Interviewer: How does a binder grip a site where exposed aromatic rings lie among positively charged side chains? That is the problem posed by the loops of this pentapeptide repeat-containing protein from Pseudomonadota.

The target is: MPRRRPALADLANADLSGADLTGAKLARADLRHANLTGAKLTSADLDGARMSTAFMGGTRLEGASLRGTDLSFVRAAKARFDRSDMTAATLEKALLKGASFQDARFINTDLMEAKFYEADLERAVMDGVQLRFAVFQDAWMKDCRGCPTHWQNGDTVWQTEERERQRNQ

The starting minibinder is: SEIEKLLESKSAKEVAKILLEKIEKSSNKSSVGEEIMNSLFALNAAADKAGDSEKSKKLLEILSIMIDAAAEAGDDSFYYSAN

Designer: It must cover greasy surface while leaving polar groups with partners or water. Every structure here, and every gain, loss or tie, is computed rather than measured. Each trial edits the template, the best design so far.

Interviewer: Binder loop residue Asp76 pairs with target Lys97 and touches Tyr117. Does D76T leave binding intact?

Designer: Yes, predicted binding is essentially untouched, and the template stays. Threonine keeps the Tyr117 contact, so the lost salt bridge seems dispensable.

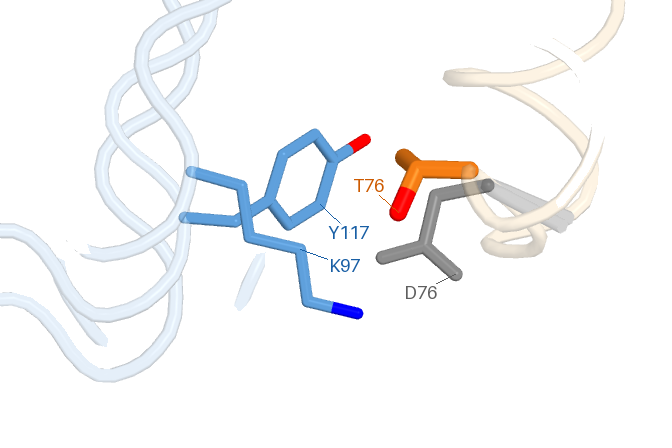
D76T beside target Lys97 and Tyr117, with the old side chain gray, the new orange and target residues blue. The close-ups each come from a single predicted structure, whose polar contacts are dashed; the text goes by what most predictions agree on, which may be fewer bonds.

Interviewer: In that loop, Tyr79 rests on target Leu95. What does Y79F do to affinity?

Designer: Predicted affinity holds steady, so the template stands. Phenylalanine still meets Leu95, and binder Ser81 gains contact with target Phe55. The hydroxyl appears unnecessary.

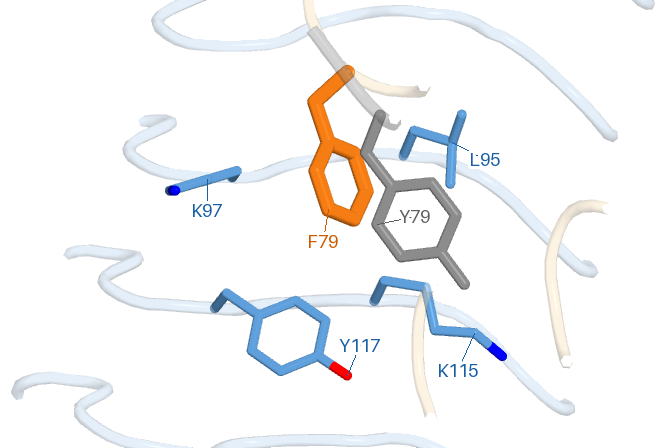
Y79F beside target Leu95, Lys97, Lys115 and Tyr117.

Interviewer: Leu60, in binder helix 4, touches target Phe73. Is L60V an improvement?

Designer: No, a large predicted regression, and it is dropped. No reliable pose emerges; valine may be too short to reach the ring.

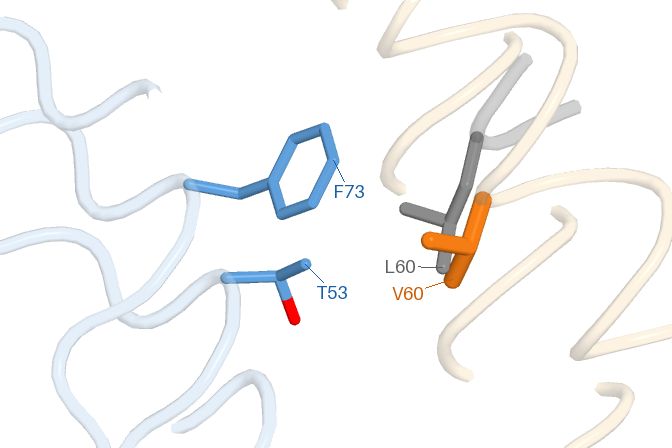
L60V beside target Thr53 and Phe73.

Interviewer: Phe41, in binder helix 3, lies against target Thr53 and Arg75, while Asp76 meets target Lys97 and Tyr117. Would F41Y+D76T hold more firmly?

Designer: Yes, more firmly in the prediction, and both edits enter the template. Tyr41 adds target Phe55 and a hydrogen bond to the Phe73 backbone, while Thr76 hydrogen-bonds to Lys97. Since D76T alone is neutral, the tyrosine hydroxyl probably drives the gain.

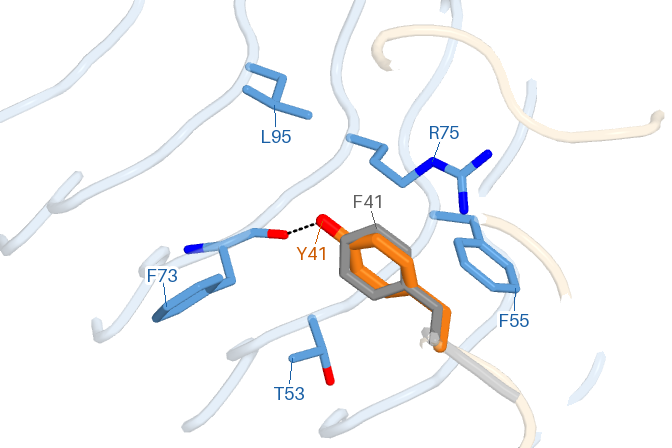
F41Y beside target Thr53, Phe55, Phe73 and Arg75.

Interviewer: With Y41I replacing that ring and its backbone bond, does the binder attach better?

Designer: No, it is predicted to attach far less well, with no dependable pose. Tyrosine stays. Isoleucine has neither its reach nor its hydroxyl, which may explain the loss.

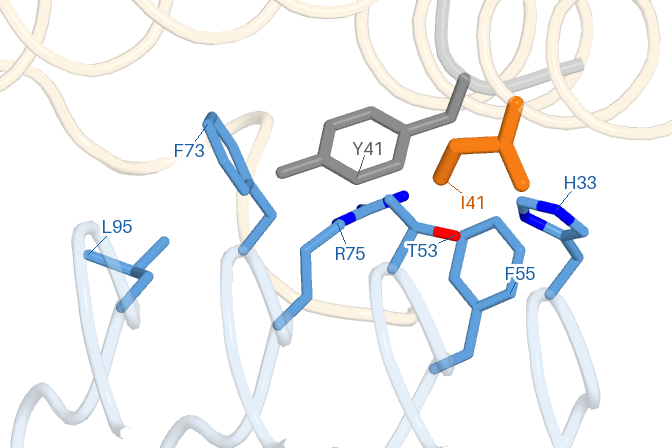
Y41I beside target Thr53, Phe55, Phe73 and Arg75.

Interviewer: Binder Leu63, in helix 4, touches target Phe73. Binder loop residue Tyr80 touches target Ala77 and bonds through its backbone to Arg75. Does L63I+Y80D strengthen or weaken the complex?

Designer: It strengthens the modelled complex and becomes the template. Ile63 still meets Phe73, while Asp80 only grazes target Arg75, Ala77 and Lys97. An acid may suit those positive neighbours, but the contacts don't explain the gain or single out either edit.

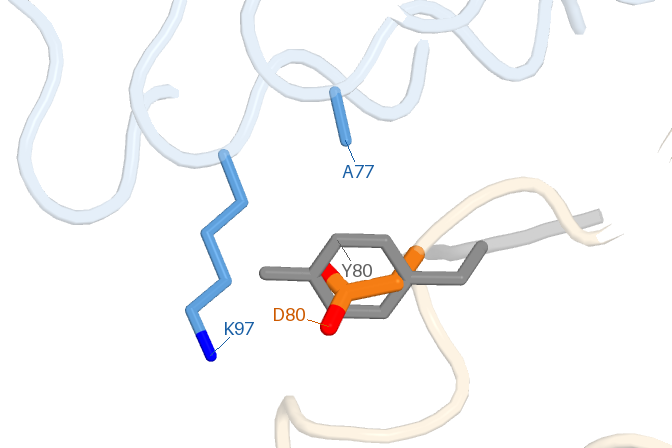
Y80D beside target Ala77 and Lys97, with the old binder laid onto the new pose.

Interviewer: Binder Ser64, in helix 4, touches target Phe73 and hydrogen-bonds to Lys93; loop residue Ser81 skims the target around Phe55. Does S64L+S81I leave binding intact?

Designer: No, it severely impairs predicted binding and is discarded. The pose is uncertain. Leucine cannot make serine's side-chain bond, though either larger residue might crowd the interface.

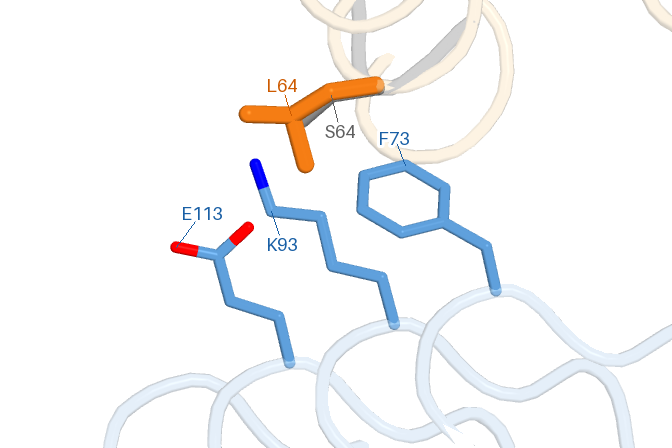
S64L beside target Phe73, Lys93 and Glu113, with the variant laid onto the earlier design's pose.

Interviewer: Binder Ser1 has no steady contact, Tyr41 meets target Thr53, Arg75 and the Phe73 backbone, and binder Tyr79 now touches target Leu95, Lys115 and Tyr117. What does S1N+Y41F+Y79L do to affinity?

Designer: It sharply lowers predicted affinity, so the template stays. Asn1 remains uninvolved, Phe41 loses the backbone bond, and Leu79 keeps only Leu95. Binder Thr76 also loses its bond to target Lys97. Either tyrosine replacement could be responsible.

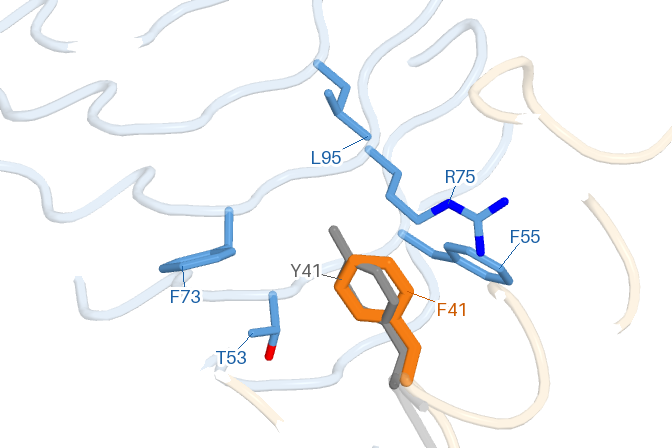
Y41F beside target Thr53, Phe55, Phe73 and Arg75.

Interviewer: In binder helix 4, Leu60 touches target Phe73, while Glu72 has no steady partner. Is L60K+E72T an improvement?

Designer: No, a large computed regression, and neither is kept. The pose shifts, with Lys60 merely brushing target Ser52, Thr53 and Phe73, and Thr72 grazing target Trp158. Together with L60V, this suggests that leucine's nonpolar fit matters.

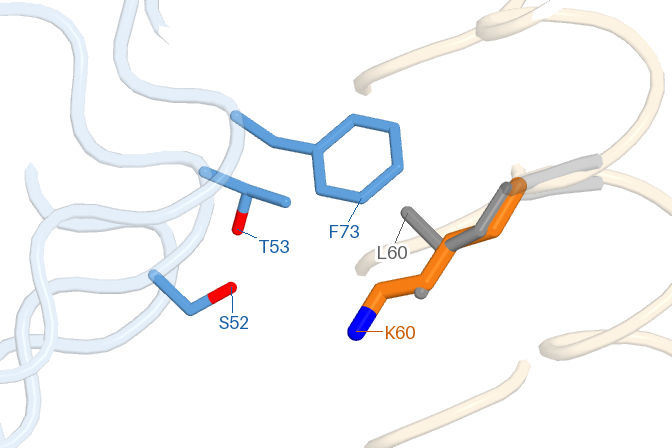
L60K beside target Ser52, Thr53 and Phe73.

Interviewer: In binder helix 3, Glu34 hardly reaches target Arg75, and Ala42 lacks steady contact. Binder Tyr79 touches target Leu95, Lys115 and Tyr117. Would E34N+A42L+Y79F hold more firmly?

Designer: Yes, a firmer hold is predicted, and all three carry forward. Asn34 hydrogen-bonds to Arg75, Leu42 reaches target Phe55, and Phe79 adds target Lys97. Polar pairing and extra nonpolar burial may both help, but their shares are unknown.

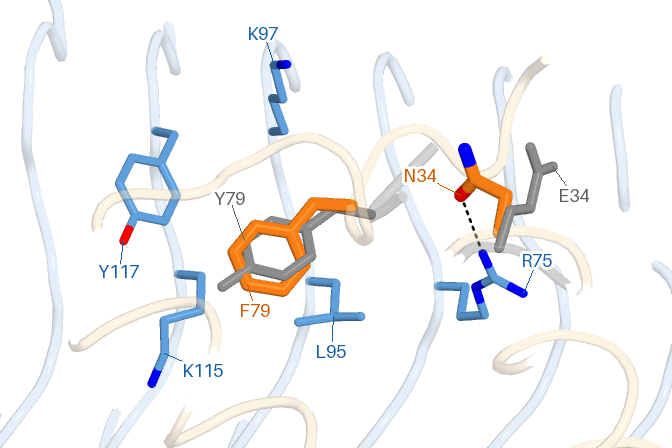
Y79F and E34N beside target Arg75, Leu95, Lys97, Lys115 and Tyr117.

Interviewer: Binder Asp48, in helix 3, forms a salt bridge with target Arg32 and a hydrogen bond with His33. Ala71, in helix 4, touches target Lys115. After D48Y+A71L, does the binder attach better?

Designer: No, far less well in the prediction, without a trustworthy pose, so both are dropped. Losing the charge pair or adding bulk at either position could explain it.

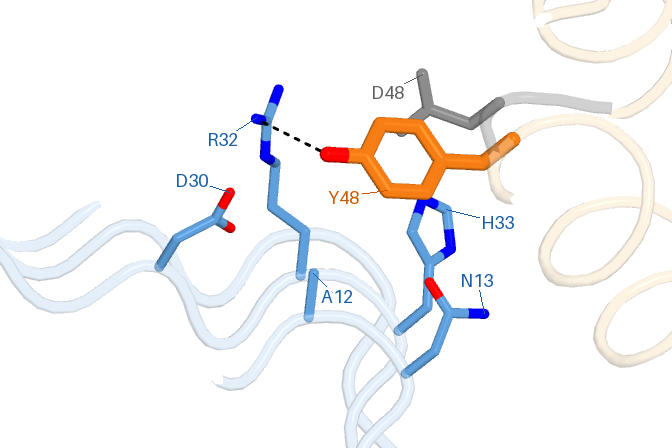
D48Y beside target Asn13, Arg32 and His33.

Interviewer: Binder Tyr41 bonds to the target's Phe73 backbone, and Asn44, a helical turn along, brushes target His33 and Thr53. Does Y41F+N44F strengthen or weaken the complex?

Designer: It greatly weakens the modelled complex, leaving no convincing pose, and the template stands. The missing hydroxyl is a plausible cause, though a ring at 44 may also fit poorly.

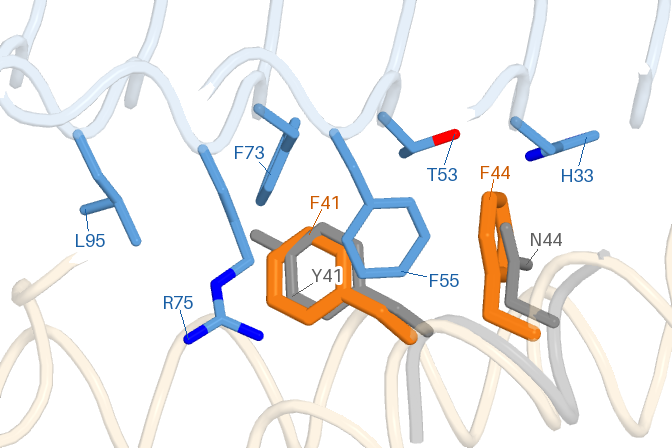
Y41F+N44F beside target His33, Thr53, Phe55 and Phe73.

Interviewer: Binder Asn34 and Tyr41 hydrogen-bond to target Arg75 and the Phe73 backbone, respectively. Does N34E+Y41Q leave binding intact?

Designer: No, predicted binding suffers badly, and neither is kept. With no reliable pose, I can only infer that glutamine, although polar, cannot replace a hydroxyl held on a rigid ring. Reverting position 34 may contribute.

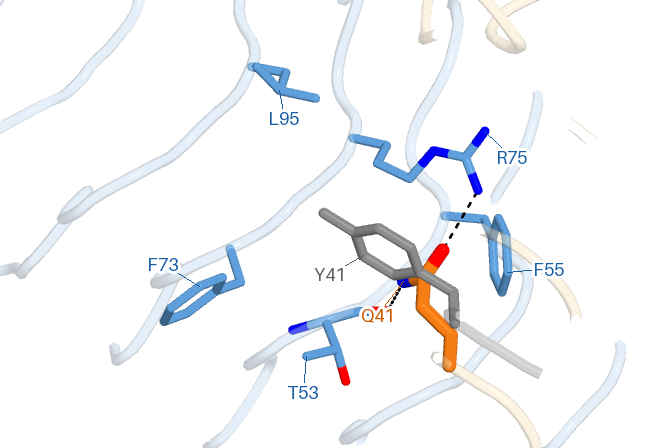
Y41Q beside target Thr53, Phe55, Phe73 and Arg75.

Interviewer: Binder Asp48 engages target Arg32 and His33, while binder Phe79 lies across target Leu95, Lys97, Lys115 and Tyr117. What does D48S+F79A do to affinity?

Designer: Predicted affinity falls steeply, the pose is unresolved, and the template stays. A charge and a broad ring disappear together, so either loss could matter.

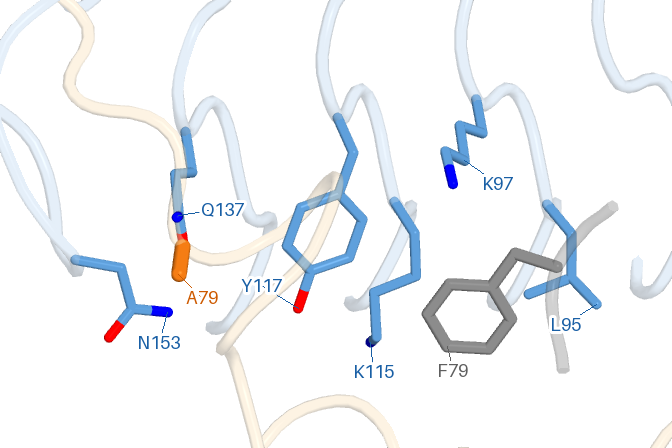
F79A beside target Leu95, Lys97, Lys115 and Tyr117, with the variant laid onto the earlier design's pose.

Interviewer: Ala45, in binder helix 3, rests against target His33. Is A45G an improvement?

Designer: Yes, a predicted improvement, and it joins the template. The Gly45 backbone hydrogen-bonds to target Asn13. Binder Asn44 gains a bond to target His33, and the Thr76 backbone gains one to target Lys97. Glycine usually destabilizes helices, but removing the methyl may allow a closer approach.

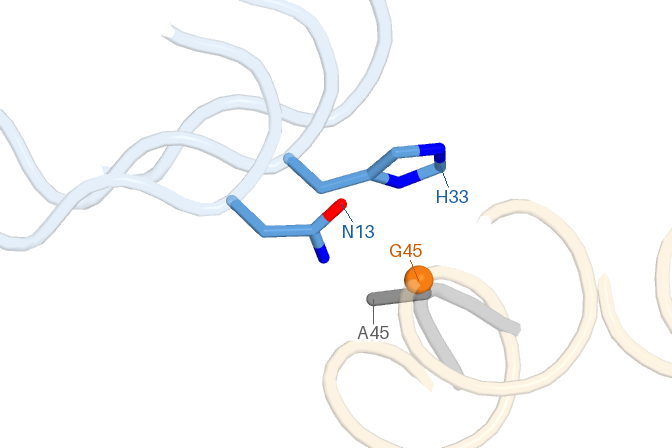
A45G beside target Asn13 and His33.

Interviewer: Binder Tyr41 meets target Thr53, Phe55, Arg75 and the Phe73 backbone; binder Ser81 bonds to the target's Ala77 backbone. Would Y41V+S81P hold more firmly?

Designer: No, much less firmly as modelled, so both are discarded. Val41 keeps only Thr53 and Phe55, and Pro81 trades its bond for contact with Arg75. Binder Met37 and Phe79 also gain Arg75, but other contacts vanish, including Gly45's bond to target Asn13. The new contacts apparently cannot compensate.

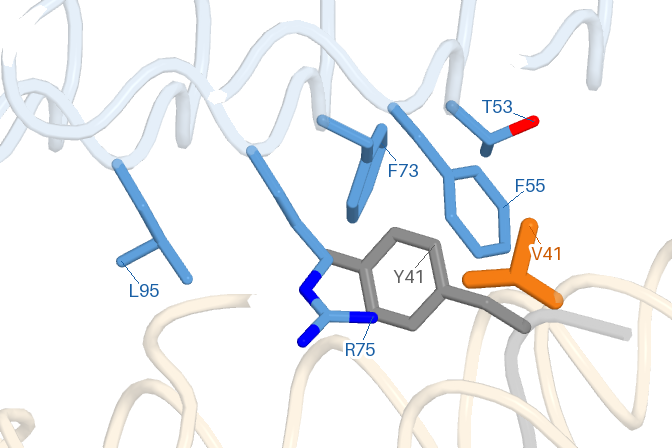
Y41V beside target Thr53, Phe55, Phe73 and Arg75.

Interviewer: Binder Tyr41 has those same partners, while Thr76 hydrogen-bonds to target Lys97 and touches Tyr117. After Y41F+T76D, does the binder attach better?

Designer: No, predicted attachment is far worse, and the template stands. Phe41 keeps the packing without the backbone bond. Asp76 forms a salt bridge with Lys97 but sits near target Glu118, another acid. Binder Ala82 gains packing, while Asp80 and Ser81 lose hydrogen bonds. The missing hydroxyl is again a suspect, though not isolated.

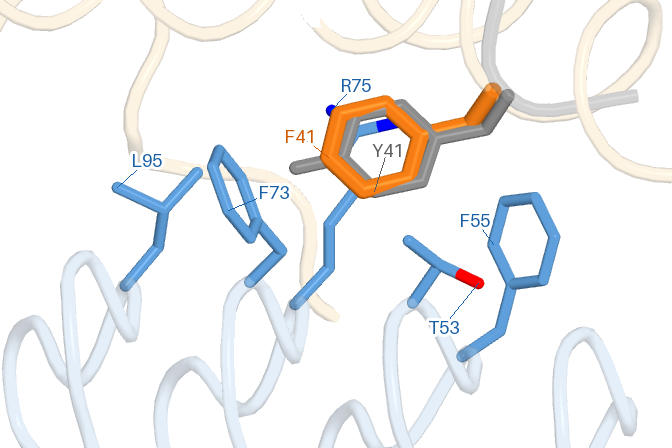
Y41F beside target Thr53, Phe55, Phe73 and Arg75.

Interviewer: Which design is best overall?

Designer: The one carrying E34N+F41Y+A42L+A45G+L63I+D76T+Y79F+Y80D. It is predicted to bind far better than the start, with a confidently modelled interface.

Its sequence is: SEIEKLLESKSAKEVAKILLEKIEKSSNKSSVGNEIMNSLYLLNGAADKAGDSEKSKKLLEIISIMIDAAAEAGDTSFFDSAN

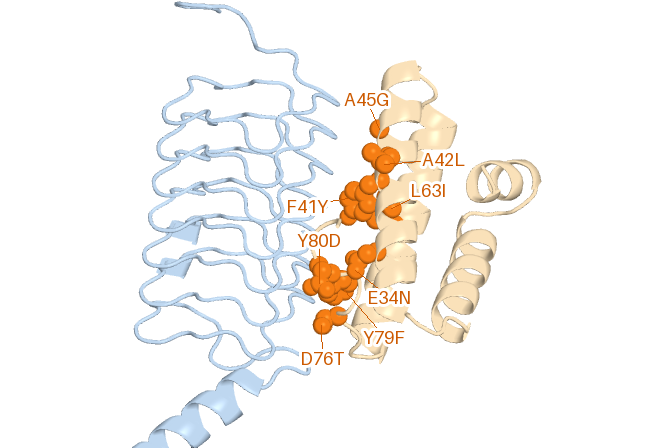
The final complex, with the target pale blue, the binder pale orange and side chains that differ from the start as orange spheres.

Interviewer: What does this target want from a binder?

Designer: The predictions favor tyrosine at binder position 41, its ring against target Thr53, Phe55 and Arg75 and its hydroxyl reaching the Phe73 backbone. They favor nonpolar cover too: binder Leu60, Ile63 and Ile67 on target Phe73, Leu42 on target Phe55, and an aromatic at 79 across target Leu95 and Tyr117.

Around that core, the favored design supplies polar partners: Asp48 for target Arg32 and His33, Asn34 for target Arg75, Ser64 for target Lys93, and Thr76 and Asp80 for target Lys97. Glycine at 45 seems to let the backbone reach target Asn13. Many of these preferences rest on combined edits, and Ile67 on contacts alone.

The predictions argue against replacing Tyr41 and against shortening or charging Leu60. More tentatively, they discourage removing the acid at 48, losing the ring at 79, or putting bulky nonpolar groups at 44 and 64.